A phenylalanine on a helix stands out in this site, with leucines from another helix and a stretch of strands nearby. The target is an HTH LytTR-type domain-containing protein from Dialister, possibly just one domain of it, and the binder is a nanobody. Every structure and binding outcome here was computed, with no affinity measurement behind it.

Target sequence: MPLSGIAPYIRGEAATFIPNSSFAQEIVLISTEKSDRSLFYTTSGIIESKMTLRDIESLLFPLGFFRTHKGYIVNLSMIQEIQNQDNGTLLLTLAHYPREKVPVSRHYIKDFKNTLHLV

Starting nanobody: QVQLVESGGGLVQAGGSLRLSCTASGYTLDDALLAWYRQAPGKERELVAAISSDGITNYADSVKGRFTISRDNTKNTVSLQMDSLKPEDTAVYYCNAFNLDFPKRKVLYFWGQGTQVTVSS

Numbering runs sequentially along each chain, without an antibody scheme. All swaps were made in the nanobody, whose CDR3 initially covered the target's Phe23 and the strands, while CDR1 and CDR2 met the target's Leu59, Pro62 and Leu63.

## Step 1: F98I, F102R, K106W

All three swaps fell in CDR3. Phe98 lay against the target's Phe23, Phe40 and Met51, Phe102 against its Glu26, Thr42, Ser44 and Ile47, and Lys106 grazed its Ile47. With these swaps, predicted binding went down sharply. No reliable pose emerged, and the starting design remained the current lead. Losing two aromatic rings may have been costly, but no single swap could be blamed.

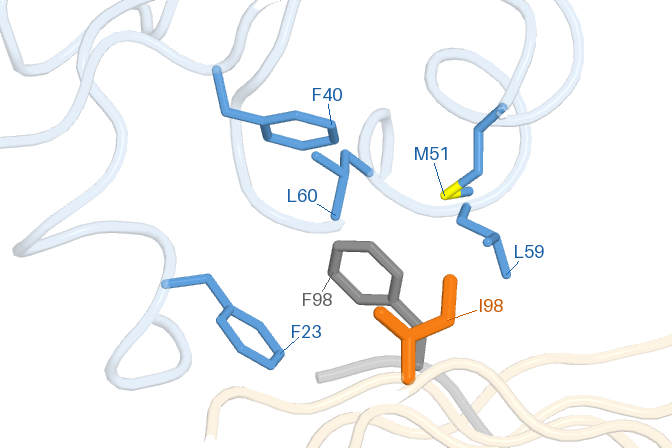
F98I, laid onto the earlier design's pose, near the target's Phe23, Phe40 and Met51, with the old side chain gray, the new one orange and target residues blue. Only one of the repeated predictions is pictured each time, with dashes for its possible hydrogen bonds; only those that persist from model to model count as bonds in the text.

## Step 2: D54L, N99S, F102L

Asp54 in CDR2 brushed the target's Asn20 and Ser21, Asn99 in CDR3 rested on its Phe23, and Phe102 spanned its Glu26, Thr42, Ser44 and Ile47. Predicted binding after these swaps was much stronger, and the variant became the current lead.

Leu54 only grazed Ser21, Ser99 stayed on Phe23, and Leu102 kept Glu26 and Thr42. The binder's Phe98 gained the target's Leu60, and its Arg105 gained Ile47. Smaller side chains may have let CDR3 settle closer, though the credit belonged to the group.

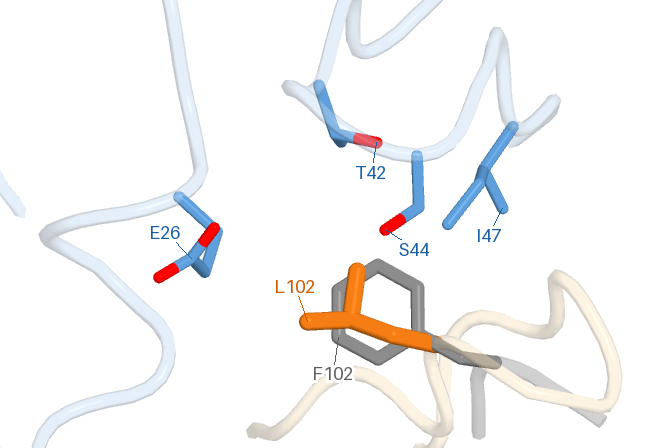
F102L beside the target's Glu26, Thr42, Ser44 and Ile47.

## Step 3: N58T

Here N58T was examined, at a CDR2 residue that leaned on the target's Pro62. Modelled binding was greatly diminished by it. Thr58 still met Pro62, but the binder's Arg105 lost the target's Ile47. The local contacts did not explain so large a drop, and Asn58 stayed.

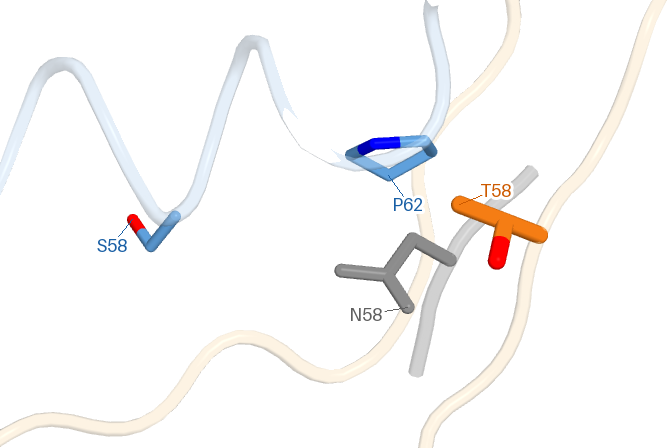
N58T beside the target's Ser58 and Pro62.

## Step 4: I56T

Ile56 in CDR2 sat against the target's Leu63. When I56T was introduced into the current lead, predicted binding declined. Thr56 gave up Leu63 and hydrogen-bonded to the target's Asn20. That bond, competing with water, probably could not repay the lost hydrophobic contact, so Ile56 was kept.

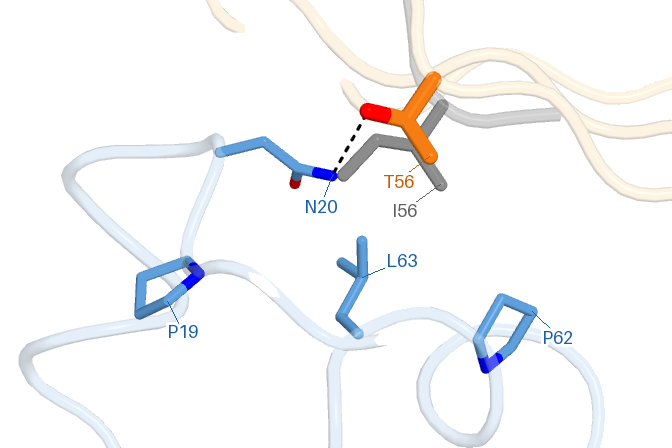
I56T among the target's Pro19, Asn20, Pro62 and Leu63.

## Step 5: K104R

Lys104 in CDR3 had no lasting contact with the target. With K104R, computed binding stayed about where it was. Arg104 found no partner either, although the binder's Ser52 registered a contact with the target's Leu63. Exchanging positive side chains away from the interface presumably mattered little, and the swap was not carried forward.

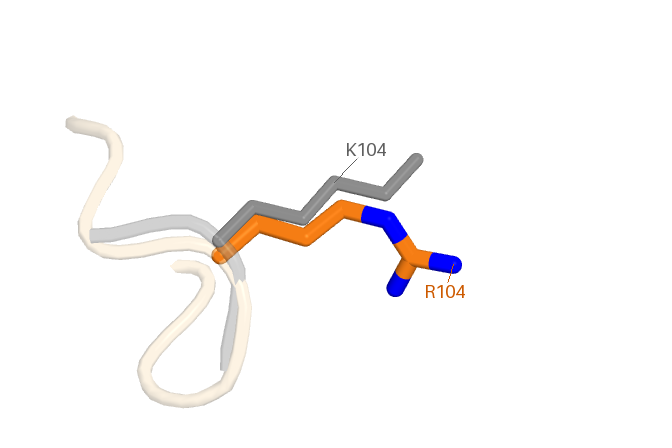
K104R, with no target residue close enough to draw.

## Step 6: A35P, L54R, F98L

Ala35 in CDR1 just reached the target's Leu59, Leu54 skimmed its Ser21, and Phe98 nestled among its Phe23, Phe40, Met51, Leu59 and Leu60. Predicted binding after these swaps was far weaker, with no dependable pose, and they were dropped. Proline could have disturbed the backbone, or leucine underfilled the ring's space; the effects were inseparable.

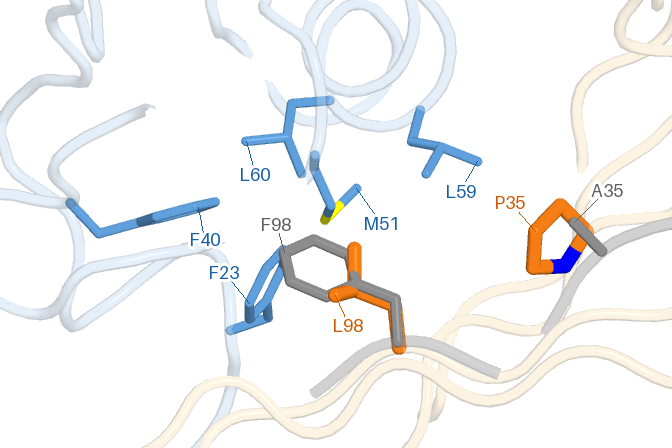
F98L and A35P near the target's Phe23, Phe40, Met51, Leu59 and Leu60.

## Step 7: L33Y, L102S, Y109I

This step examined swaps at Leu33, which touched the target's Phe23 and Leu59, Leu102, which touched its Glu26 and Thr42, and Tyr109, which covered its Met51. Expected binding was severely diminished. The complex could not be modelled reliably, and the current lead stood. Added bulk in CDR1 and lost nonpolar surface in CDR3 were both plausible causes.

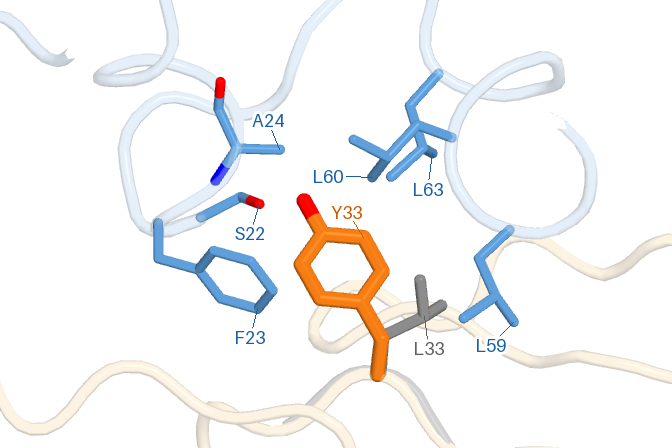
L33Y, laid onto the earlier design's pose, near the target's Phe23, Leu59, Leu60 and Leu63.

## Step 8: A35I

Ala35 made only glancing contact with the target's Leu59. When A35I was introduced, predicted binding declined steeply. Ile35 and the binder's Tyr109 both now pressed on Leu59, while its Arg105 lost the target's Ile47. The larger side chain may have wedged the binder out of its best position despite the added contact. Ala35 was retained.

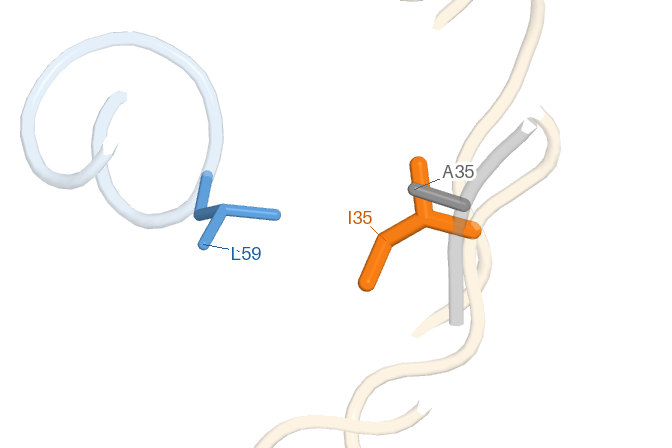
A35I beside the target's Leu59.

## Step 9: L33I, L54D, Y109F

Leu33 lay against the target's Phe23 and Leu59, Leu54 brushed its Ser21, and Tyr109 rested on its Met51. With these swaps, predicted binding went up, and the variant became the current lead.

Ile33 kept both partners and added the target's Leu63, the restored Asp54 met its Asn20, and Phe109 stayed on Met51. The framework's Arg45 lost its salt bridge to the target's Asp55. Fuller coverage of the leucines may have outweighed that loss, but no swap was tested alone.

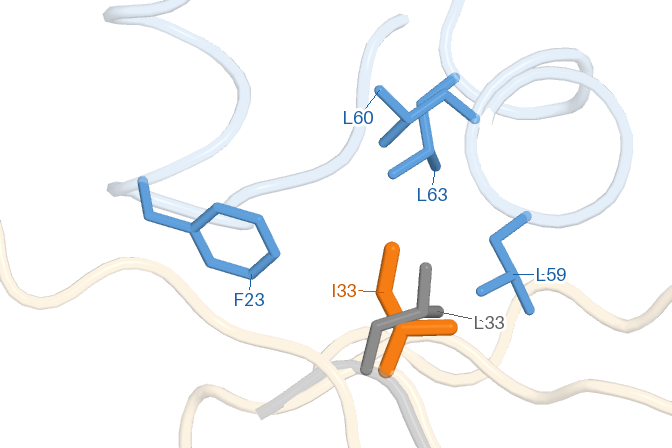
L33I among the target's Phe23, Leu59, Leu60 and Leu63.

## Step 10: S53T

Ser53 in CDR2 lightly touched the target's Asn20 and Ser21. Modelled binding after S53T was much weaker. Thr53 grazed the target's Phe23 instead, and the binder's Ser99 lost its contact with that ring. The extra methyl group may have crowded the arrangement around Phe23, and serine was kept.

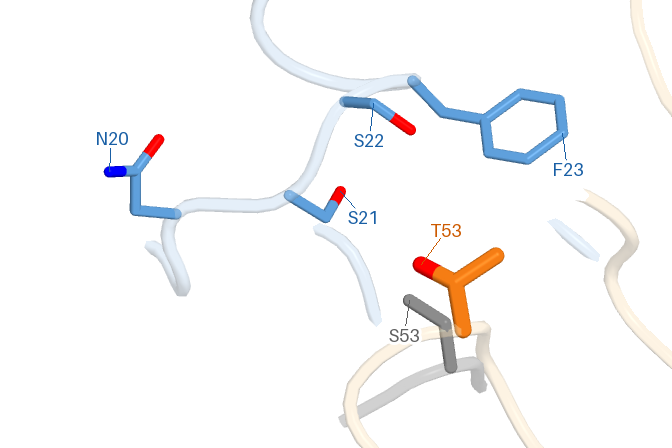
S53T near the target's Asn20, Ser21, Ser22 and Phe23.

## Step 11: L100T

Here L100T was examined, at a CDR3 residue seated against the target's Phe23 and Ile27. Predicted binding was greatly diminished by it, and no trustworthy pose remained. Threonine, shorter and polar, probably could not fill this hydrophobic spot. Leu100 stayed.

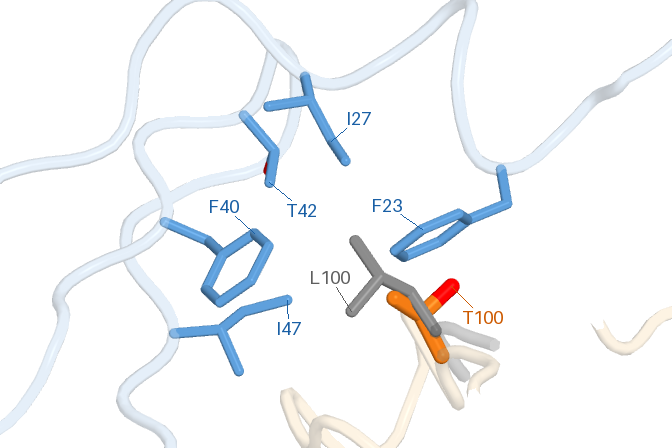
L100T among the target's Phe23, Ile27, Phe40, Thr42 and Ile47.

## Step 12: D31E, F98L, R105F

Asp31 in CDR1 skimmed the target's Phe23, and Phe98 occupied the hollow between its Phe23, Phe40, Met51, Leu59 and Leu60. Arg105 hydrogen-bonded to the backbone of the target's Ser44 and lay along its Ile47. When these swaps entered the current lead, computed binding declined heavily, leaving no credible pose, and none was kept. Phenylalanine's side chain cannot donate arginine's hydrogen bond, but the smaller residue at 98 was also suspect.

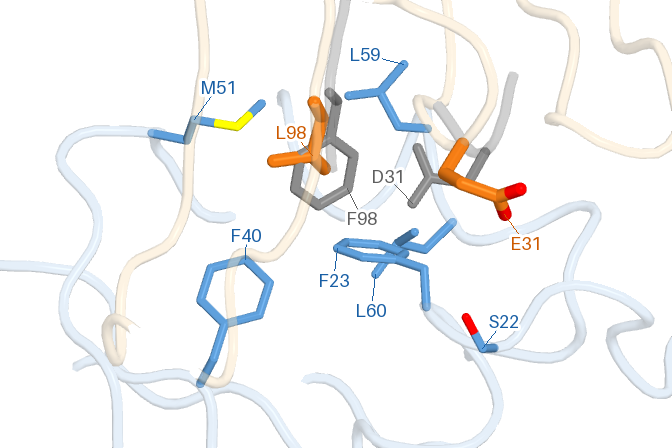
F98L and D31E near the target's Ser22, Phe23, Phe40, Met51 and Leu59.

## Step 13: I33S, A35F, S52L

Ile33 bridged the target's Phe23, Leu59 and Leu63, Ala35 grazed its Leu59, and Ser52 adjoined its Leu63. With these swaps, predicted binding went far down. The pose was unresolved, and the current lead was unchanged. Removing a hydrophobic contact while enlarging two small residues may have spoiled the fit against the leucines.

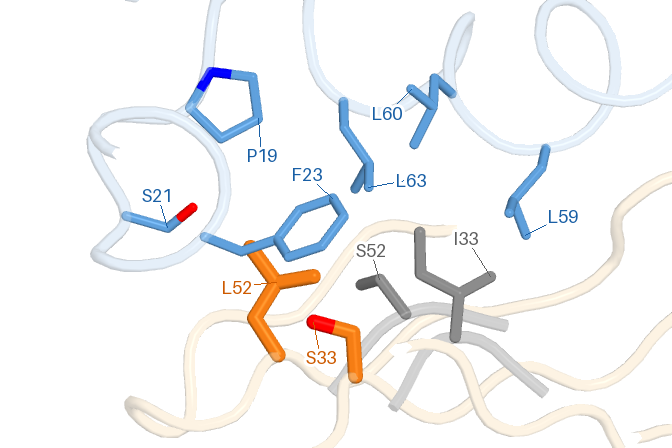
I33S and S52L near the target's Pro19, Phe23, Leu59 and Leu63.

## Step 14: D54Q, L100R, F109M

Asp54 met the target's Asn20, Leu100 its Phe23 and Ile27, and Phe109 its Met51. Expected binding after these swaps was far weaker, without a convincing pose, and the variant was set aside. A charge in Leu100's nonpolar seat was a likely cause, consistent with L100T, though the other swaps could have contributed.

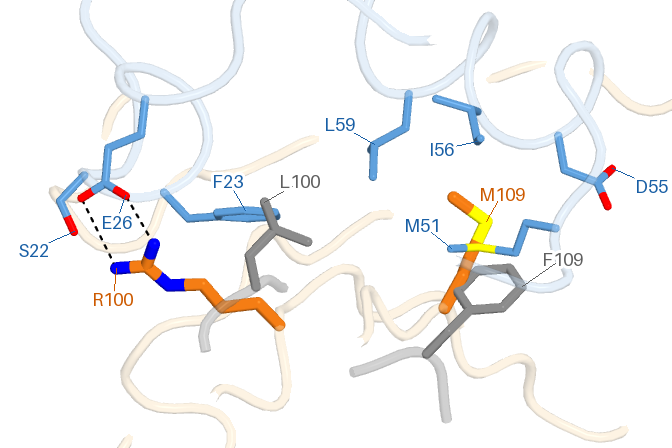
L100R and F109M near the target's Phe23, Glu26, Met51 and Leu59.

## Step 15: S52D, S53V, L100I

This step examined swaps at Ser52, against the target's Leu63, Ser53, at the edge of its Asn20 and Ser21, and Leu100, against its Phe23 and Ile27. Predicted binding was sharply diminished, no pose could be trusted, and nothing was carried forward. A charge beside Leu63 or new branching near the backbone at 53 or 100 could each have interfered.

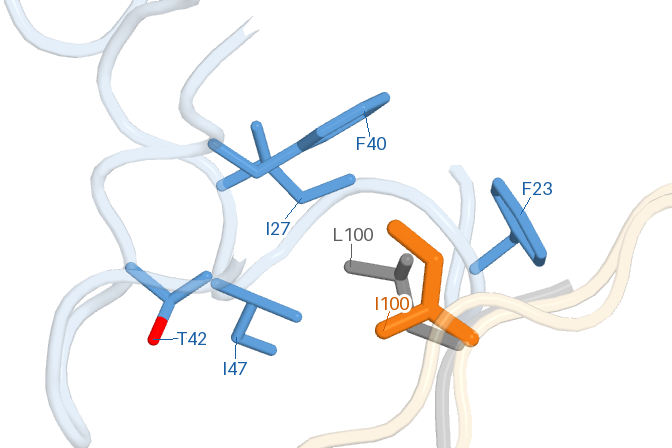
L100I among the target's Phe23, Ile27, Phe40, Thr42 and Ile47.

## Step 16: F98I

Phe98 contacted the target's Phe23, Phe40, Met51, Leu59 and Leu60. When F98I alone was introduced, predicted binding declined drastically, and no reliable pose was found. Isoleucine is also hydrophobic, so the hollow apparently needed the ring's size and flat shape. Phe98 was retained.

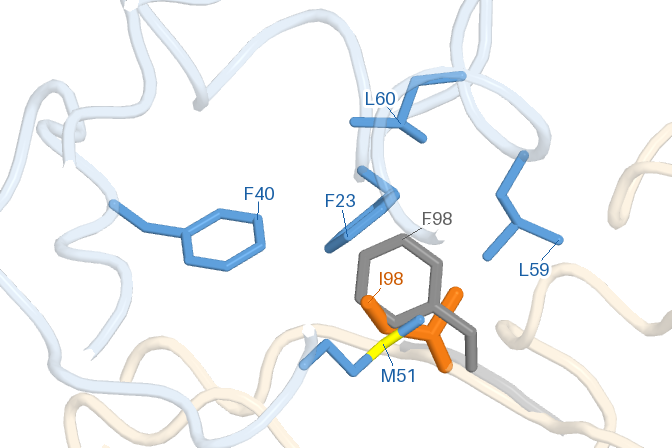
F98I among the target's Phe23, Phe40, Met51, Leu59 and Leu60.

## Step 17: I33Y

Ile33 fitted between the target's Phe23, Leu59 and Leu63. With I33Y, modelled binding went down steeply, and the binder had no settled placement. Both leucine and isoleucine had been accommodated here, suggesting that tyrosine was too bulky or its hydroxyl too polar. Ile33 stayed.

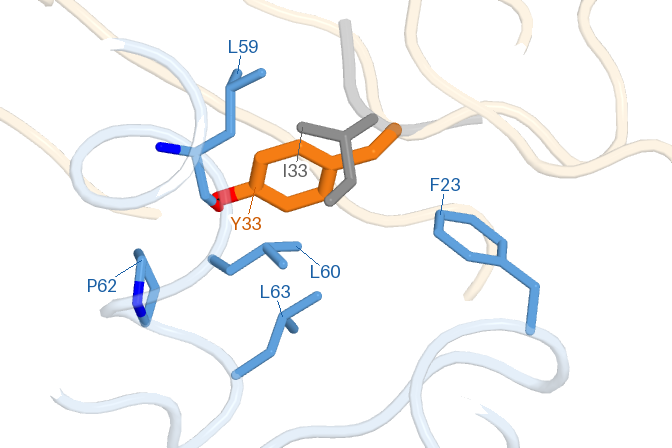
I33Y near the target's Phe23, Leu59, Leu60, Pro62 and Leu63.

## Step 18: S53V, F98L, F109Y

Ser53 brushed the target's Asn20 and Ser21, Phe98 filled the hollow beside its Phe23, and Phe109 covered its Met51. Predicted binding after these swaps was much weaker, and they were discarded.

Val53 made no lasting contact, and Tyr109 remained on Met51. Leu98 kept the target's Phe23, Met51 and Leu59 but fell short of Phe40 and Leu60, while the binder's Ser99 lost Phe23, as it had with S53T. An underfilled hollow and branching at 53 may both have contributed.

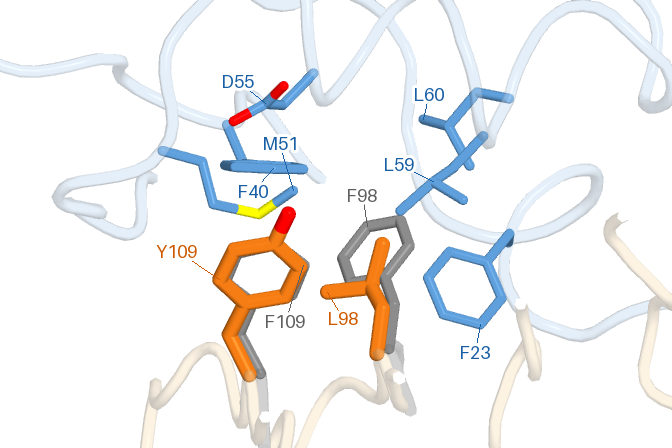
F98L and F109Y near the target's Phe23, Phe40, Met51, Leu59 and Leu60.

## Step 19: K106E

Here K106E was examined, at a CDR3 residue that only grazed the target's Ile47. Predicted binding was enhanced by it, and the variant became the current lead. Glu106 likewise just skimmed Ile47, but the binder's Arg45 regained its salt bridge to the target's Asp55. Reversing a charge in the basic stretch from Lys104 to Lys106 may have steadied the loop, though the contacts at 106 offered no explanation.

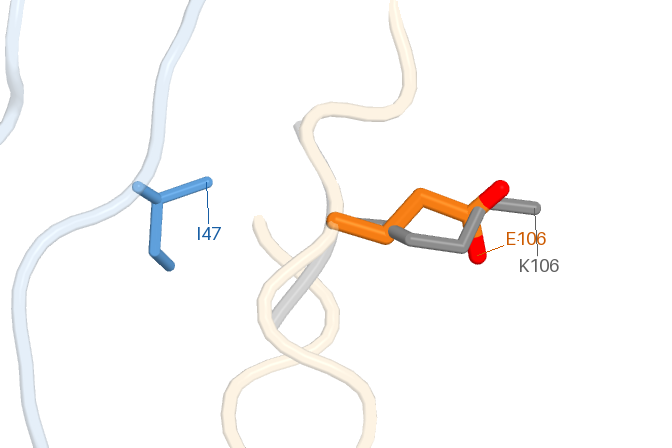
K106E beside the target's Ile47.

## The resulting design and the site's preferences

The best design overall carried L33I, N99S, F102L, K106E and Y109F. Its predicted binding was far stronger than the starting nanobody's, and its interface was modelled with confidence.

Final nanobody: QVQLVESGGGLVQAGGSLRLSCTASGYTLDDAILAWYRQAPGKERELVAAISSDGITNYADSVKGRFTISRDNTKNTVSLQMDSLKPEDTAVYYCNAFSLDLPKREVLFFWGQGTQVTVSS

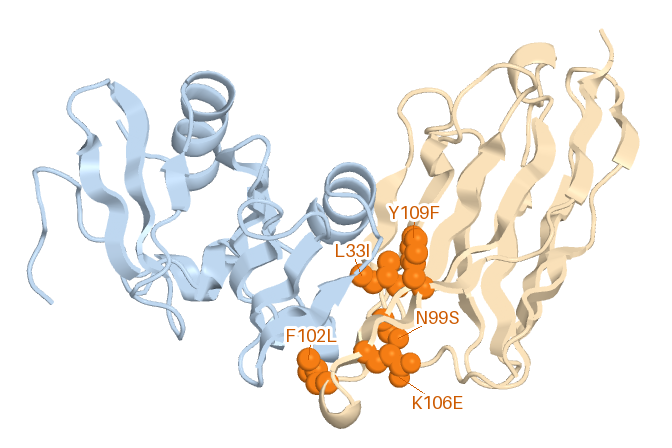
The whole final complex, with the target pale blue, the binder pale orange and side chains that differ from the start as orange spheres.

The predictions favored a closely fitted hydrophobic core around the target's Phe23. On the binder, that meant phenylalanine at 98, reaching from Phe23 to Phe40, Met51, Leu59 and Leu60, and leucine at 100 against Phe23, Ile27 and Phe40. It also meant aliphatic side chains at 33 and 56 over the target's leucines. The binder's Ser99, Leu102 and Phe109 belonged to improvements but were never isolated, whereas glutamate at 106 raised predicted binding by itself.

Around that core, the best model held salt bridges from the binder's Glu44 and Arg45 to the target's Arg54 and Asp55, and a hydrogen bond from its Arg105 to the target's Ser44 backbone. The binder's Leu47 lay on the target's Ser58, and its Val107 on Phe40 and Ser49. None of these binder residues was swapped alone.

The predictions argued against replacing the binder's ring at 98 with an aliphatic side chain, putting tyrosine at 33, or putting threonine at 56, 58 or 100. They also favored keeping its Ala35 and Ser53 small, since both made only slight contact yet lost much predicted binding when enlarged.